Researcher: An isoleucine on a helix, with arginines and prolines nearby, marks this site on a phage tail assembly protein from Candidatus Hydrogenedentes.

The target sequence, possibly a single domain, is: MEQENHAAAAARADSGDRKTFTLDRPYRLATGVMLEQVTVRRAKVRDMKIAQARGNGTAEMELAMISICSDPPITPEDLDEMDFKDYLAIQGFFR

The starting nanobody is: QVQLQESGGGLVQPGGSLRLSCAASGTTYTFVQAGWYRQAPGKERELVASINSDGRTKYAESVEGRFTISRDNVKNTLYLQMNSLKPEDTAMYYCRDYLSGSWGQGTQVTVSS

In silico complex, binder last:
């Protein structure tokens, strides 16, 4: 399972505009659903403007960016319990 | 705070059509990622249709080909066009703005002969 997800994530990162991150520390969302992977597309400048307009401070802007680019969508609130190392890995995709 | 208000529900005969609207206020850039859900009495709320930030749409199997989600970012409005309605589509319909996590108050759709 994890090897297949890792290989797929690597292939997408190399050849496409999307990347799938398998979390080192999966966790349950408030809905009871287990969050094990996050898939994000490459961000555009427009996404940053939306995130800045909708975020209330730097941290909220960064969460909004992930939310905007996620597919399937996750909310900024869904990210509150994410392991910070996992979060930083995802944020690295947008640099 | 984002405020969402659905409209356009009502009573309709099988085979009929309705168009639901969800107007958003209280912020800019609404419905960047959005969805319509429904809840029939005694059942859990289910996703009916979603539209993501790059315009991709997804539909529940039970409504695919009959329902169309769309949005107008200038008017801050999300839409659900419902065609070929069936009694099984009877439910309270809710819109959701994913970026805020907000839900609307709901609009009732009743499909009855």
């Amino acid at each position: 399972m994890e090897q297949e997800n890792h290989a797929a994530a690597a292939a997408r990162a190399d050849s496409g505009d999307r990347k799938t991150f398998t979390l080192d520390r999966p966790y349950r969302l408030a809905t009871g659903v287990m969050l094990e992977q996050v898939t994000v597309r490459r961000a555009k400048v427009r996404d940053m403007k939306i995130a800045q307009a909708r975020g209330n401070g730097t941290a909220e802007m960064e969460l909004a960016m992930i939310s905007i680019c996620s597919d399937p969508p996750i909310t900024p609130e869904d990210l509150d319990e994410m392991d910070f190392k996992d979060y930083l890995a995802i944020q690295g995709f947008f640099r | 705070q984002v405020q969402l208000q659905e409209s356009g529900g009502g009573l309709v005969q099988p085979g009929g059509s309705l168009r639901l609207s969800c107007a958003a206020s209280g912020t800019t850039y609404t419905f960047v990622q959005a969805g319509w859900y429904r809840q029939a009495p005694g059942k859990e709320r289910e996703l009916v249709a979603s539209i993501n930030s790059d315009g991709r749409t997804k539909y529940a199997e039970s409504v695919e080909g009959r329902f169309t989600i769309s949005r107008d970012n200038v008017k801050n409005t999300l839409y659900l066009q419902m065609n070929s309605l069936k009694p099984e589509d009877t439910a309270m319909y809710y819109c959701r703005d994913y970026l805020s996590g907000s839900w609307g108050q709901g609009t009732q759709v009743t499909v009855s002969s």

With each chain numbered sequentially, how do they meet?

Modeller: All structures and binding changes here are computed, and none is confirmed by measurement. That isoleucine, target Ile68, touches binder Val32 and Gln33 in CDR1, Ser53 in CDR2 and Leu99 in CDR3. The starting nanobody is our first running best.

Researcher: Is the mutant with tyrosine in place of Gln33 a poorer binder?

Modeller: Yes, it is predicted to be far poorer. Glutamine hydrogen-bonds to the target backbone at Ser67, Ile68 and Ser70. Tyrosine bonds to the backbone at Pro73 and Ile74 instead, and both it and binder Val32 lose contact with target Ile68. The ring probably cannot fit where the amide sits.

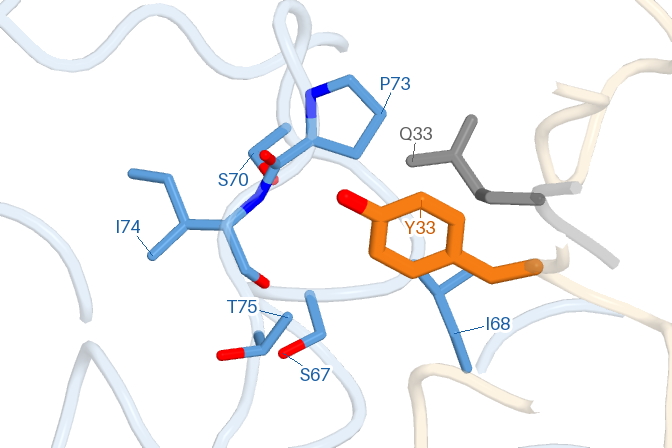
Tyrosine (orange) in place of Gln33 (gray), with target residues including Ser67, Ile68 and Pro73 in blue. Throughout, dashed lines are the polar contacts of just the one model drawn; the text goes by what most predictions agree on, which may be fewer bonds.

Researcher: Would glutamate in place of Asp97, in CDR3, mature affinity?

Modeller: No, it erodes predicted affinity. Both acids form a salt bridge with target Arg54, but binder Leu99 loses its packing against target Ala64. The extra methylene may nudge the loop.

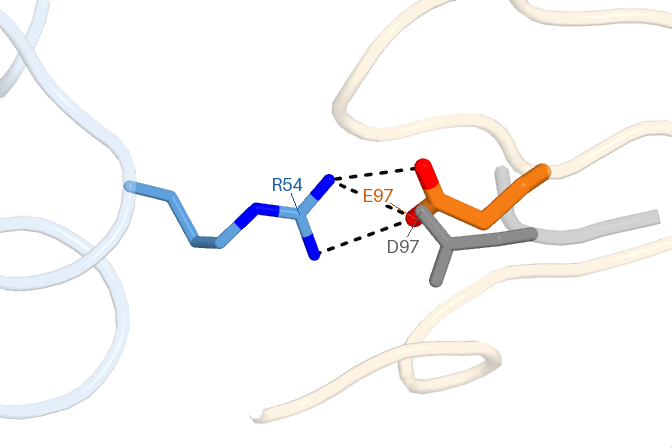
Glutamate in place of Asp97, beside target Arg54.

Researcher: Which way does binding move with threonine in place of Ser53?

Modeller: Sharply downward, in the prediction. Serine hydrogen-bonds to target Arg41 and the Ile68 backbone while resting against Ile68. An added methyl might crowd that spot, but the mutant has no reliable modelled placement to show this.

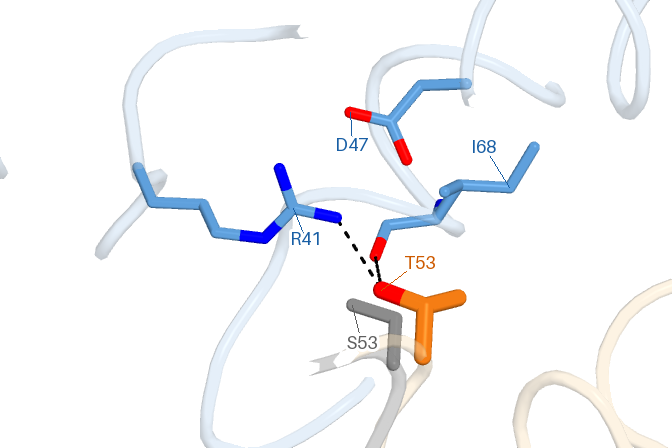
Threonine in place of Ser53, with target Arg41, Asp47 and Ile68.

Researcher: Is binding better with tryptophan in place of Asp97, or not?

Modeller: It is expected to be far worse. A bulky neutral ring cannot reproduce the salt bridge to target Arg54 and may lack room. How this mutant sits is uncertain, so the cause is too.

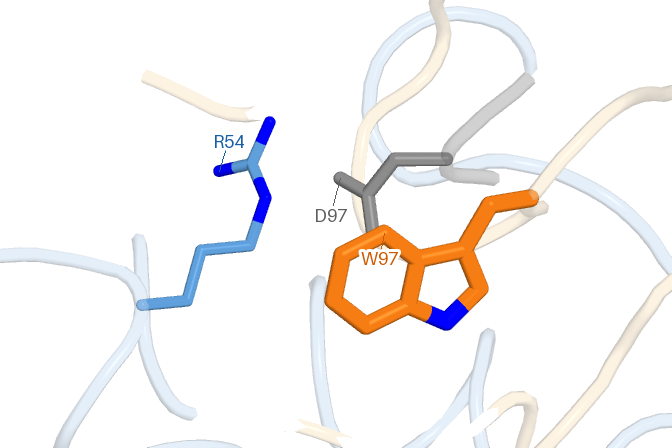
Tryptophan in place of Asp97, with target Arg54.

Researcher: Does lysine in place of Thr30, in CDR1, make a poorer binder?

Modeller: Yes, a much poorer one, as modelled. Threonine only grazes target Arg54, and lysine finds no lasting partner. Next door, binder Tyr29 loses its packing against target Ile50 and Ala53 and its backbone hydrogen bond to Arg54. A positive charge near that arginine may push the loop away.

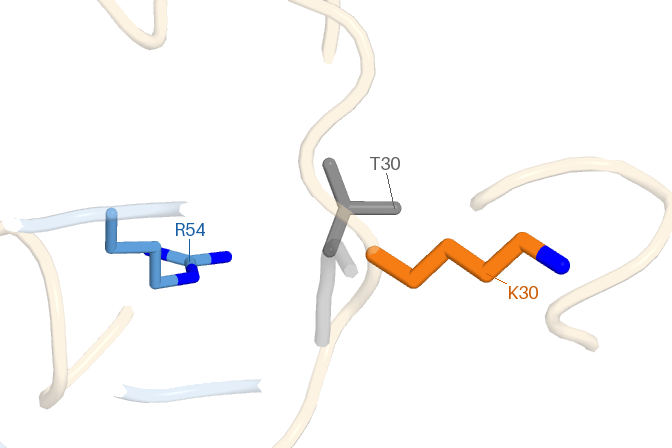
Lysine in place of Thr30, with target Arg54.

Researcher: Is valine in place of Leu99 an affinity-maturing mutation?

Modeller: No, computed affinity falls steeply. Leucine lies against target Arg54, Ala64, Ile68 and Pro76, while the shorter valine reaches only Arg54 and Ile68. Binder Tyr29 also leaves target Ala53. Binder Thr30 gains a backbone hydrogen bond to target Arg54, and binder Asp54 a salt bridge to target Arg18, but these apparently cannot replace the packing.

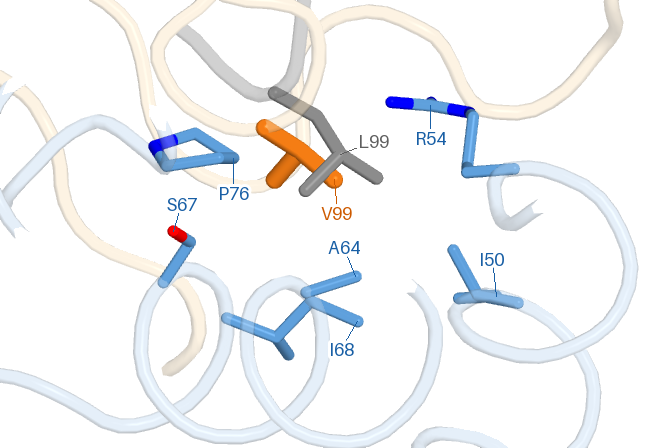
Valine in place of Leu99, with target Arg54, Ala64, Ile68 and Pro76.

Researcher: What direction does binding take with serine in place of Thr30?

Modeller: Upward: predicted binding improves, and this mutant becomes the running best. Serine has no stable target contact itself. The hydrogen bond to target Arg54 from binder Tyr29 gives way to one from binder Leu99, both involving backbone, and binder Asp97 loses its salt bridge. Dropping the methyl may let the loops settle differently, though the contacts do not clearly explain the gain.

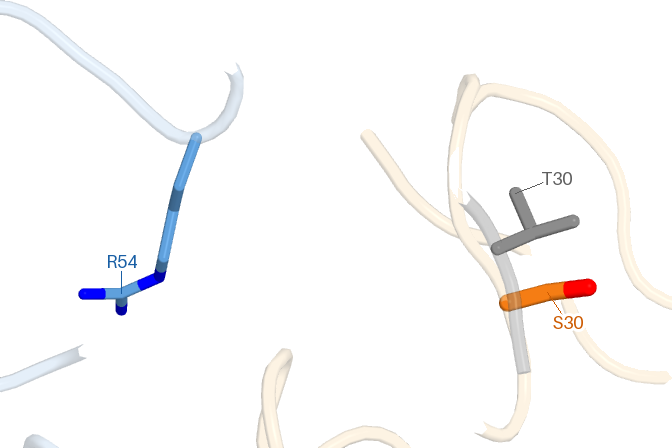
Serine in place of Thr30, with target Arg54.

Researcher: With Ser30 carried forward, is the mutant with asparagine in place of Gln33 a poorer binder?

Modeller: Yes, poorer by prediction. In the running best, glutamine bonds to both the backbone and side chain of target Ser70. Asparagine keeps the bonds to the Ser67 and Ile68 backbones but loses Ser70 and the packing against Ile68. It seems one carbon too short.

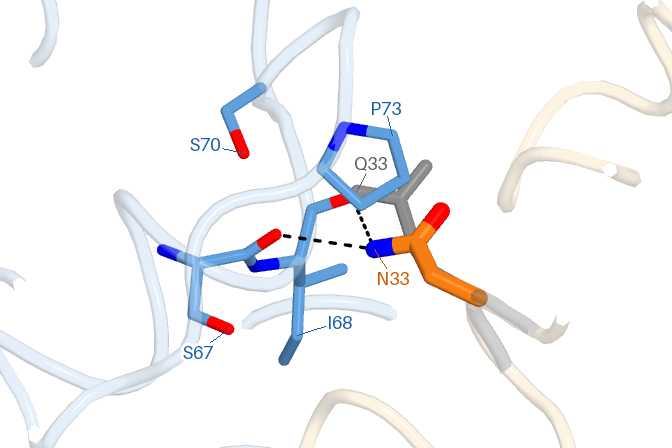
Asparagine in place of Gln33, with target Ser67, Ile68, Ser70 and Pro73.

Researcher: Would leucine in place of Tyr98, in CDR3, count as affinity maturation?

Modeller: No, modelled affinity drops greatly. Tyrosine covers Pro73, Ile74 and Thr75 on a target loop. Leucine misses Ile74, and binder Gln33 loses its bond to the target Ser70 side chain. A broad, flat ring probably suits this surface better.

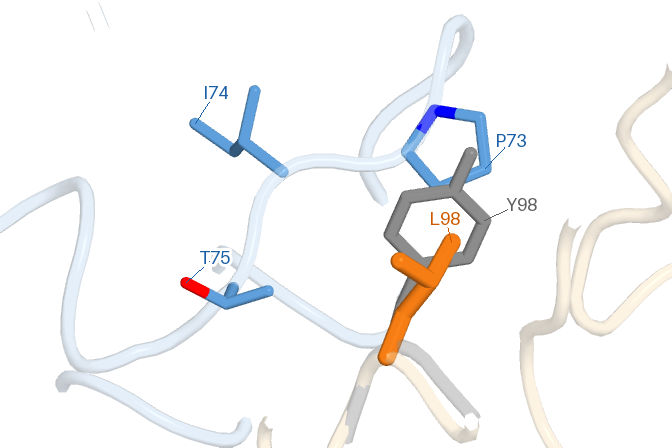
Leucine in place of Tyr98, with target Pro73, Ile74 and Thr75.

Researcher: Where does binding go with isoleucine in place of Leu99?

Modeller: Far downward, as computed. Isoleucine keeps target Arg54 and Ile68 but trades Ala64 and Pro76 for Ser67. Binder Val32, Gln33 and Asp54 each lose a contact, with target Ile68, Ser70 and Arg41 respectively. The two side chains are isomers, so the position of the branch seems to matter.

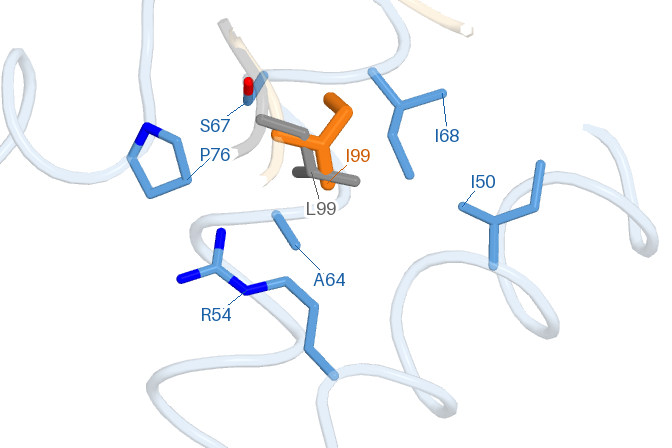
Isoleucine in place of Leu99, with target Ala64, Ser67, Ile68 and Pro76.

Researcher: Is binding better with asparagine in place of Ser53?

Modeller: No, it is predicted to be much worse. Asparagine keeps serine's contacts with target Arg41 and Ile68, and only binder Gln33's bond to the target Ser70 side chain goes. That hardly explains so large a drop, though crowding would fit both this and the threonine result.

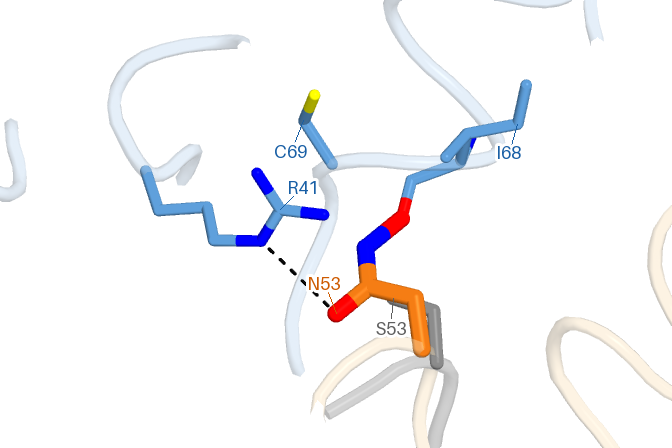
Asparagine in place of Ser53, with target Arg41, Ile68 and Cys69.

Researcher: Does tryptophan in place of Tyr29, in CDR1, give a poorer binder?

Modeller: Yes, it is expected to be poorer. Tyrosine rests against Ile50 and Ala53 on a target helix, whereas tryptophan holds only Ile50, perhaps because the larger ring sits less snugly. Binder Ser50 gains packing against target Pro73, apparently without compensating.

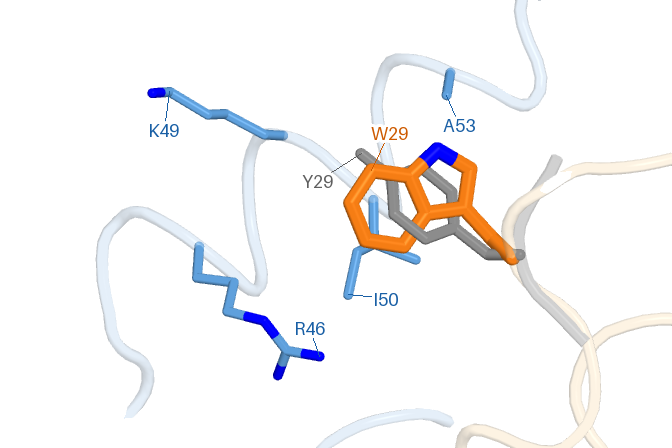
Tryptophan in place of Tyr29, with target Lys49, Ile50 and Ala53.

Researcher: Would methionine in place of Leu99 mature affinity?

Modeller: No, it severely erodes predicted affinity. Methionine retains target Arg54, Ala64 and Ile68 but loses Pro76, while binder Ser50 gains target Pro73. These modest shifts explain little, although ordering a more flexible side chain may carry a cost.

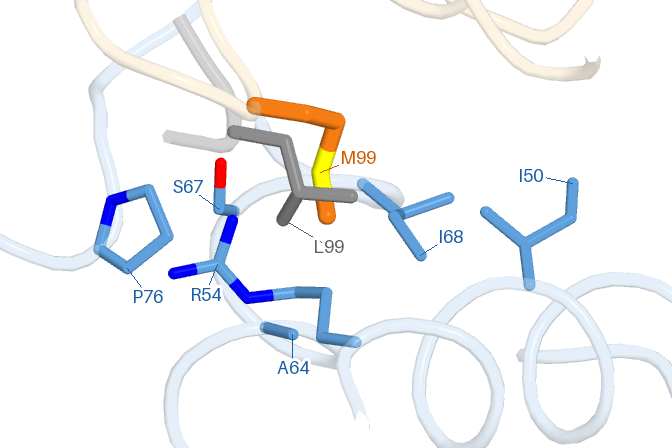
Methionine in place of Leu99, with target Arg54, Ala64, Ile68 and Pro76.

Researcher: How does binding shift with histidine in place of Tyr98?

Modeller: Steeply downward, in the model. The smaller, more polar ring keeps target Pro73 but lets go of Ile74 and Thr75. Hydrogen bonds from binder Gln33 to the target Ser70 side chain and from binder Asn52 to target Asp71 also disappear.

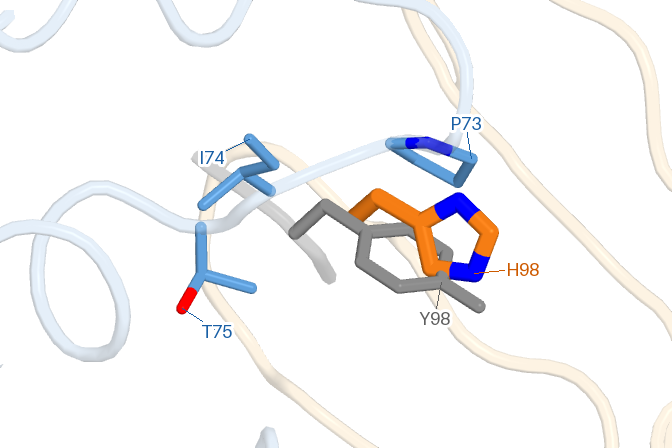
Histidine in place of Tyr98, with target Pro73, Ile74 and Thr75.

Researcher: Is binding better with threonine in place of Ser50, in CDR2, or not?

Modeller: Better, yes, by prediction, and it joins Ser30 in the running best. Serine only brushes target Pro73. Threonine packs against it, as binder Asn52 now does too. The added methyl probably fills a small gap beside the nonpolar proline ring.

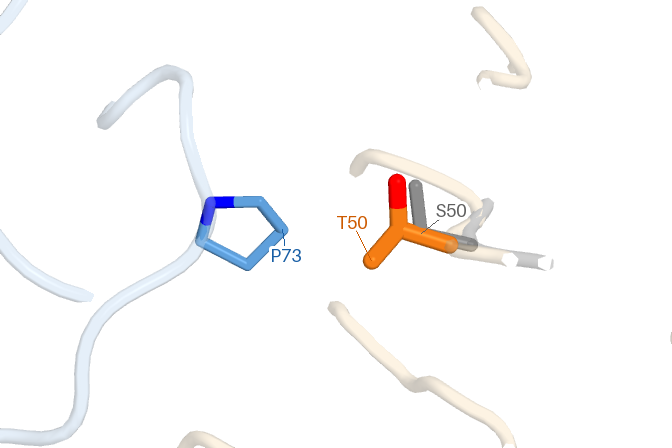
Threonine in place of Ser50, beside target Pro73.

Researcher: With Thr50 present, does histidine in place of Tyr98 make a poorer binder?

Modeller: Yes, again far poorer as computed. Histidine now touches target Pro73 and Thr75 but still misses Ile74, as leucine does, which suggests that tyrosine's reach matters.

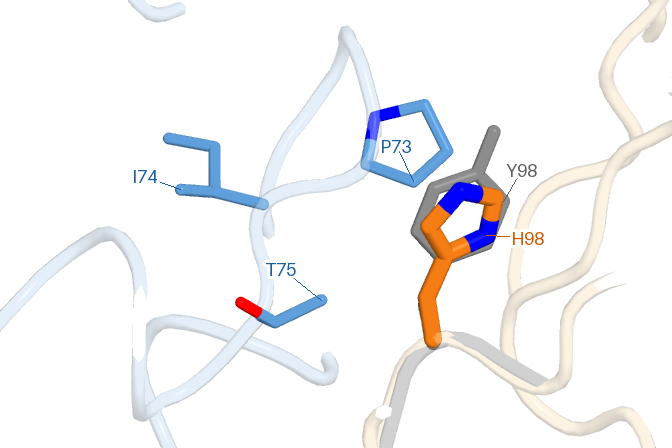
Histidine in place of Tyr98, shown with target Pro73, Ile74 and Thr75.

Researcher: Which design is best overall?

Modeller: The one with serine in place of Thr30 and threonine in place of Ser50. It is predicted to bind far better than the start, with a confidently modelled interface.

Its sequence is: QVQLQESGGGLVQPGGSLRLSCAASGTTYSFVQAGWYRQAPGKERELVATINSDGRTKYAESVEGRFTISRDNVKNTLYLQMNSLKPEDTAMYYCRDYLSGSWGQGTQVTVSS

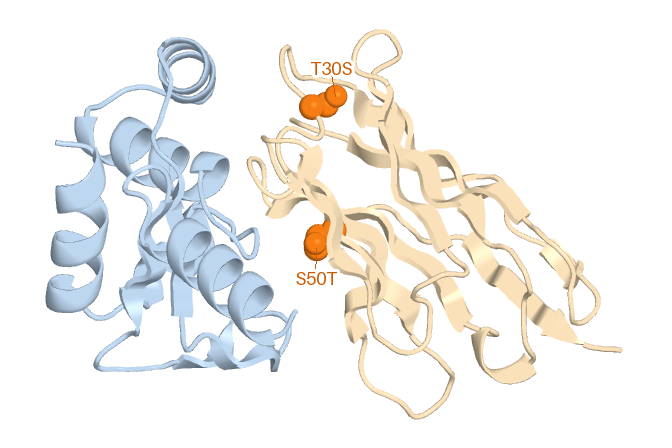
The final complex, with the target pale blue, the binder pale orange, and binder Ser30 and Thr50 as orange spheres.

Researcher: What does this target want from a binder?

Modeller: The predictions favor a close fit around target Ile68 and Pro73. On the binder, that means glutamine at 33 to reach the target backbone, a small serine at 53 for hydrogen bonding, leucine's particular shape at 99, and tyrosines at 29 and 98 to cover helix and loop. They also favor serine at 30, threonine at 50 and aspartate over the larger residues tried at 97, although its salt bridge seems dispensable. They argue against lysine at 30, extra bulk at 29, 33 or 53, shorter side chains at 33 or 98, and treating similar hydrophobic residues as interchangeable at 99.